# Side-chain requirements at a minibinder interface with daf-31

The target was the N-alpha-acetyltransferase daf-31.

Target sequence: MNIRCARVDDLMSMQNANLMCLPENYQMKYYFYHALSWPQLSYIAEDHKGNVVGYVLAKMEEDPGEEPHGHITSLAVKRSYRRLGLANKMMDQTARAMVETYNAKYVSLHVRVSNRAALNLYKNTLKFEIVDTEPKYYADGEDAYAMRRDLAKWAEERNIEPADREAYTTAKTTDDKKKNRS

Starting minibinder: SLEEYFEKIKKWWKENGFPLFRKIDLKDKRQVKDFMIVSRILIADAGDEEMMEVLEKMEREWEALQ

Nothing was measured in the laboratory; every structure and outcome was a computational prediction.

## The binder loop and its neighbours

The first variant, L20Q+F21T, altered two loop residues of the starting template: L20, which lay against target L36, and F21, which touched target Y33, W38 and E62. Its predicted affinity sank below the template's. No reliable bound arrangement emerged, perhaps because two polar side chains offered too little nonpolar surface to this patch.

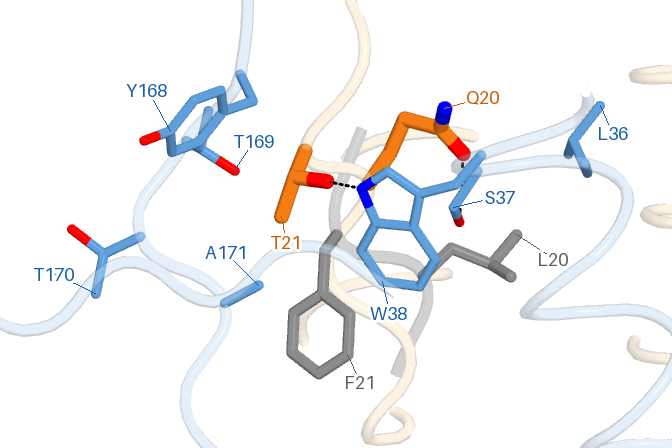
L20Q+F21T near target L36, S37 and W38, with old side chains in gray, new ones in orange and target residues in blue. Dashes in these pictures mark polar contacts in a single prediction; the discussion ignores those that don't recur across predictions.

F18G+F21K removed both loop phenylalanines, of which F18 had rested on target K29, Y30 and Y33. The pair improved predicted binding and became the template. G18 only grazed Y33, while K21 lay along target Y33, S37 and W38, made a backbone hydrogen bond to S37 and formed a salt bridge with target E62. Lysine plausibly suited an aromatic surface ending in an acid, being a hydrocarbon chain with a positive tip, although the swaps were not tested apart.

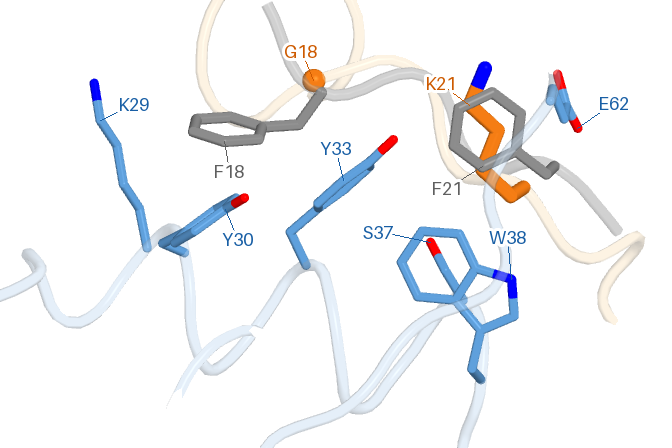
F18G+F21K beside target K29, Y30, Y33, S37, W38 and E62.

K21W+D34M replaced that lysine along with D34, a second-helix residue touching target V8. Predicted affinity was greatly diminished relative to the template. The binder could not be placed with confidence; tryptophan could not have kept the salt bridge, but either swap may have been responsible.

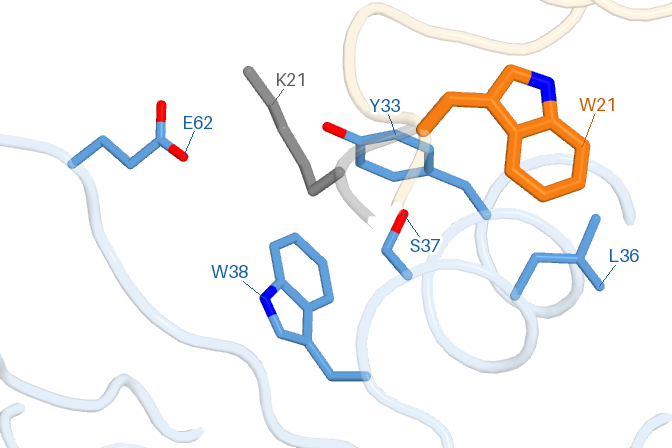
K21W laid onto the earlier pose, near target Y33, W38 and E62.

R22K+D34S exchanged the loop arginine, which lay on target S37 and P39, and shortened the residue facing V8. The modelled result was that binding deteriorated sharply. No dependable complex was obtained, so keeping a positive charge at position 22 was apparently not enough in this pairing.

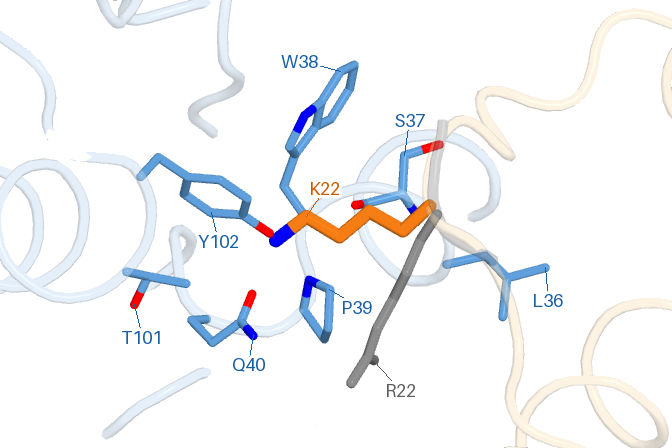
R22K laid onto the earlier pose, near target S37, P39 and Q40.

## The helices flanking the loop

N16D+R30K changed one residue in each helix: N16 had brushed target K29, and R30 had sat near the similarly charged target R7. Together the swaps were predicted to weaken binding severely. The model settled on no pose, and the sparse original contacts did not explain so large a loss.

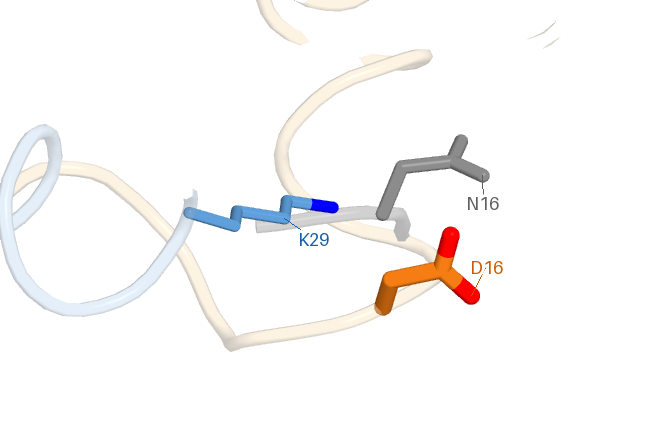
N16D beside target K29.

R22W+D34L put hydrophobic side chains in place of the charged ones that met target S37, P39 and V8. This form was computed to perform far worse than the template. Its placement was uncertain, suggesting that simply adding nonpolar bulk at these two sites did not help.

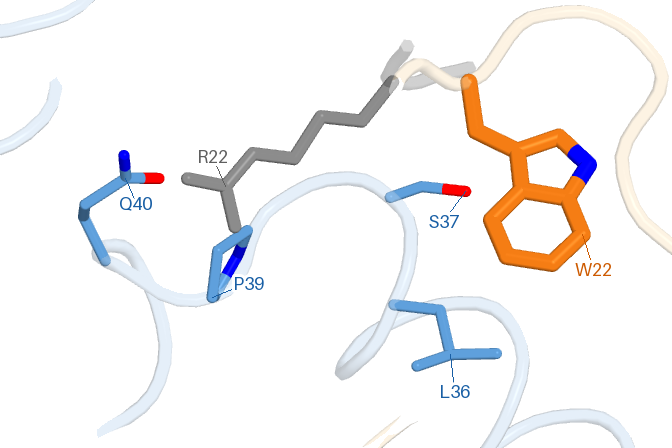
R22W laid onto the earlier pose, near target L36, S37 and P39.

W13I+I41M altered two binder residues that touched target F32, with W13 also reaching target L36. The variant's expected affinity fell far below the template's. No convincing complex formed, possibly because packing around F32 was disturbed from both helices at once.

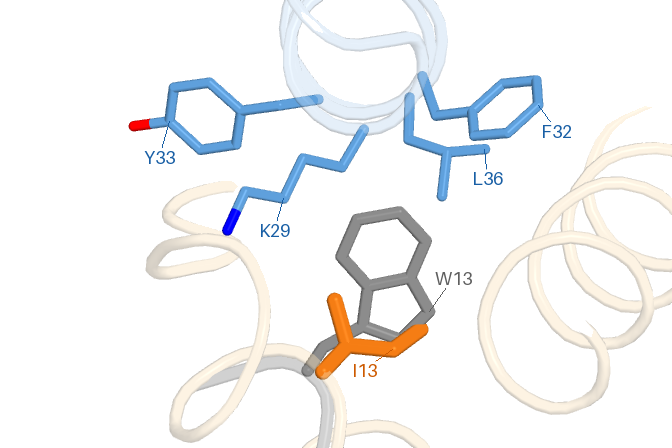
W13I laid onto the earlier pose, near target F32, Y33 and L36.

N16D+R22F revisited the light contact with target K29 and the arginine on target S37 and P39. The combination weakened predicted binding. It gave no trustworthy contacts; every replacement of R22 had accompanied a loss, though always alongside another swap.

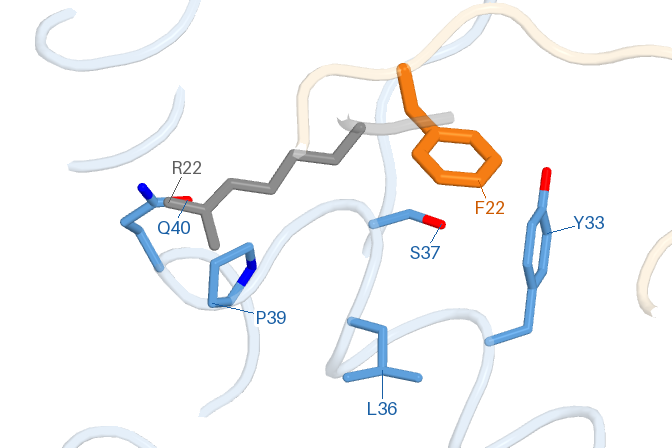
R22F near target L36, S37, P39 and Q40.

## The loop and the interface margin

K23E reversed the charge of a loop residue that had no persistent contact with the target. Predicted affinity improved, and this variant became the template. E23 made no lasting contact either, so the contacts did not explain the gain; an effect on loop conformation or longer-range electrostatics was possible.

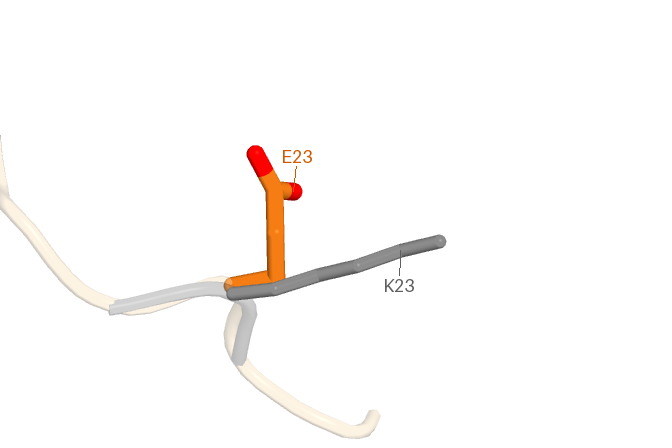
K23E with the old binder laid onto the new pose and no target residue near enough to draw.

G18L+K21N enlarged the glycine skimming target Y33 and removed the lysine that spanned target Y33, S37, W38 and E62. The computed outcome was a steep deterioration in binding. No reliable pose remained. Asparagine, short and neutral, could not have reproduced the salt bridge, although the leucine may also have contributed.

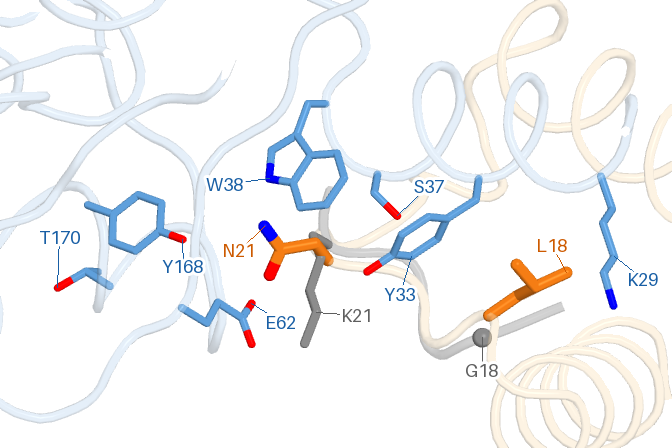
G18L+K21N near target K29, Y33, S37, W38 and E62.

K21I+I41K replaced the same lysine and introduced another where I41 had touched target F32. These swaps greatly weakened modelled binding. The complex was again unresolved, conceivably because a charge had been taken from beside an acid and placed against a nonpolar ring.

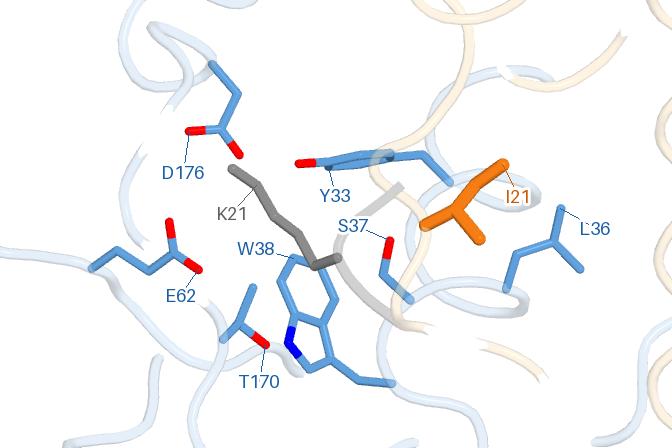
K21I laid onto the earlier pose, near target Y33, S37, W38 and E62.

L20I+R30Q reshaped the residue on target L36 and neutralised R30, which by then had no consistent partner. This form was predicted to perform far better than the template and replaced it. I20 still met L36, Q30 remained free of steady contacts, and binder R22 now also reached L36. Beta-branched isoleucine may have restrained the loop, or losing the arginine may have eased residual repulsion from target R7; the two effects could not be separated.

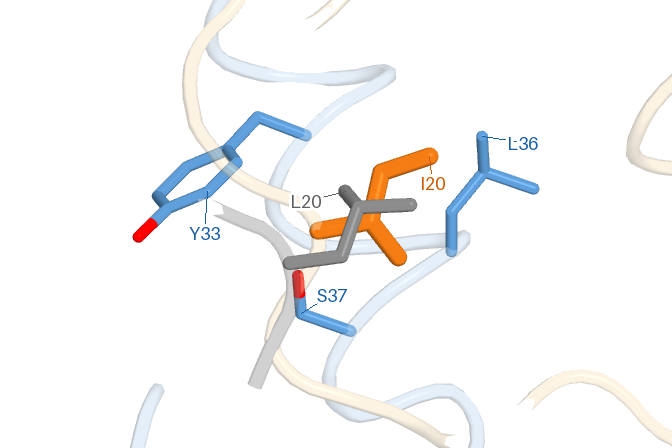
L20I near target Y33, L36 and S37.

## The surface around target K29, F32 and L36

W13Y put a smaller aromatic ring where tryptophan covered target F32, Y33 and L36. The variant's predicted affinity dropped far below the template's. Y13 retained only L36, and although the backbone of binder P19 gained a hydrogen bond to Y33, binder R22 lost its contact with L36. Reduced cover of the two target rings was a likely cause.

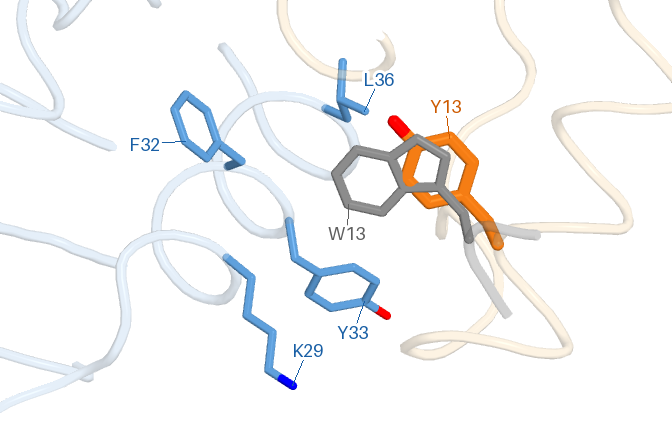
W13Y near target K29, F32, Y33 and L36.

W13M replaced the same tryptophan, on the same three target residues, with a flexible nonpolar chain. It strongly weakened predicted binding. The binder shifted, M13 touched only L36, and binder R22 and F35 ceased to pack against L36, though R22 hydrogen-bonded to its backbone. Again, nothing seemed to compensate for the packing lost at F32 and Y33.

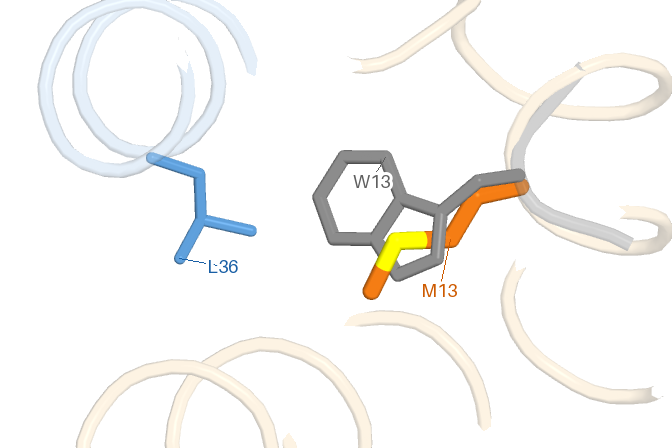
W13M beside target L36, with the old binder laid onto the new pose.

V38W enlarged a second-helix valine nestled among target V8, F32 and L36. Expected affinity was much diminished. No credible pose was found, most simply because the indole was too large for the space valine had filled.

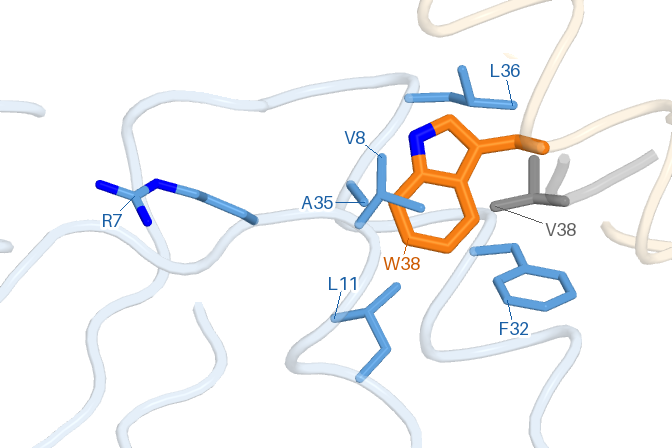
V38W among target V8, L11, F32, A35 and L36.

W13I+N16D changed the tryptophan over target F32, Y33 and L36 together with the asparagine near target K29. In the prediction, binding deteriorated severely. The binder had no well-defined position, consistent with the cost of uncovering the target rings, although N16D had also appeared only in losing variants.

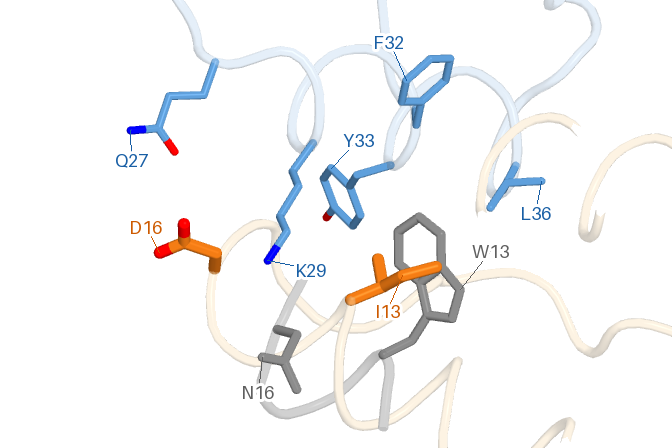
W13I+N16D near target K29, F32, Y33 and L36.

W13M+G18V exchanged that tryptophan and the loop glycine that scarcely reached target Y33. The pair strengthened predicted binding and became the template. In a shifted pose, M13 merely brushed target L36, while V18 lay against target K29, F32 and Y33. Binder N16 gained a backbone hydrogen bond to K29 and P19 met Y33, though binder F35 left L36. Because W13M alone had been strongly unfavourable on the same template, the rescue could be assigned to G18V, which probably took over covering the aromatic patch. Whether valine would have helped beside W13 was not tested.

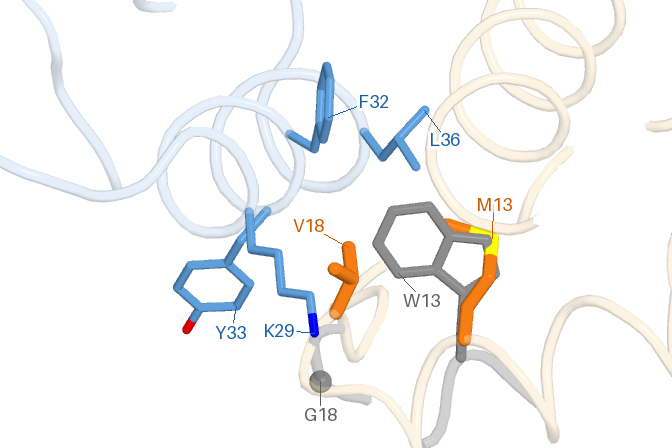
W13M+G18V near target K29, F32, Y33 and L36, with the old binder laid onto the new pose.

N16E placed an acid at the residue whose backbone bonded to target K29. This form was predicted to perform on a par with the template, which was retained. E16 kept the hydrogen bond and added a salt bridge to K29, whose benefit may have been offset by the cost of desolvating and ordering two flexible side chains.

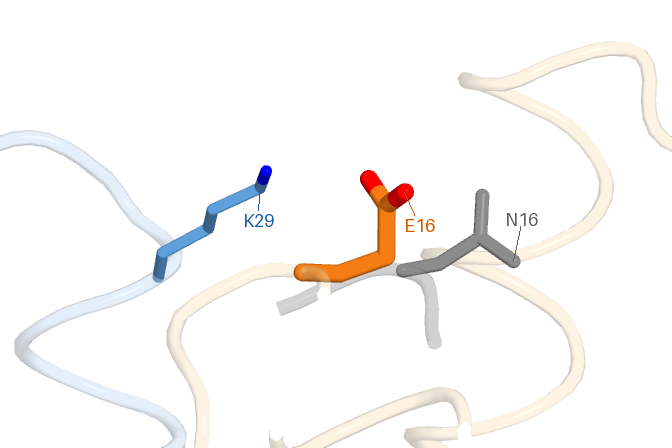
N16E beside target K29.

## The interface as a whole

The best design was the W13M+G18V variant, which differed from the start by W13M+F18V+L20I+F21K+K23E+R30Q. Its interface was modelled with confidence, and its predicted binding was far better than the starting design's.

Final sequence: SLEEYFEKIKKWMKENGVPIKREIDLKDKQQVKDFMIVSRILIADAGDEEMMEVLEKMEREWEALQ

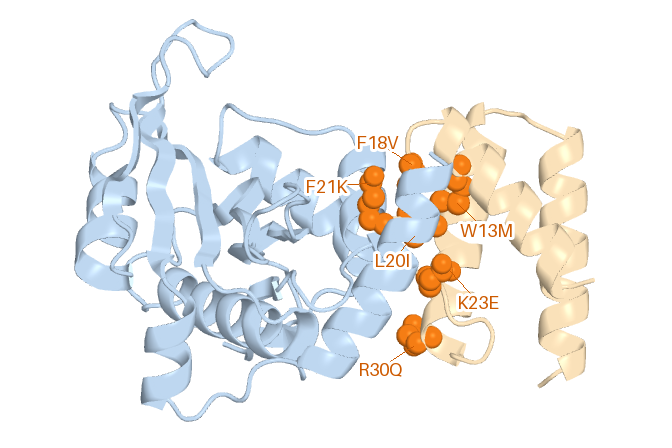
The final complex, with the target in pale blue, the binder in pale orange and side chains that differ from the start as orange spheres.

The predictions favoured nonpolar cover of target F32, Y33 and L36. Tryptophan at binder position 13 helped supply it, as did valine at 18 when paired with M13. Around these sat I20 on L36, a compact V38 among target V8, F32 and L36, and I41 and L42 on F32. In the loop, the favoured designs carried lysine at 21, reaching across target Y33 and W38 to E62, and arginine at 22 along target L36, S37 and P39. They also kept D34 against V8, accepted asparagine or glutamate at 16, and carried less positive charge at 23 and 30.

The clearest changes to avoid were a bulky residue at binder position 38 and shrinking W13 without replacing its packing. Replacing K21, R22 or D34, making positions 20 or 41 polar, and placing aspartate at 16 were also disfavoured in the predictions, although that evidence came only from paired swaps.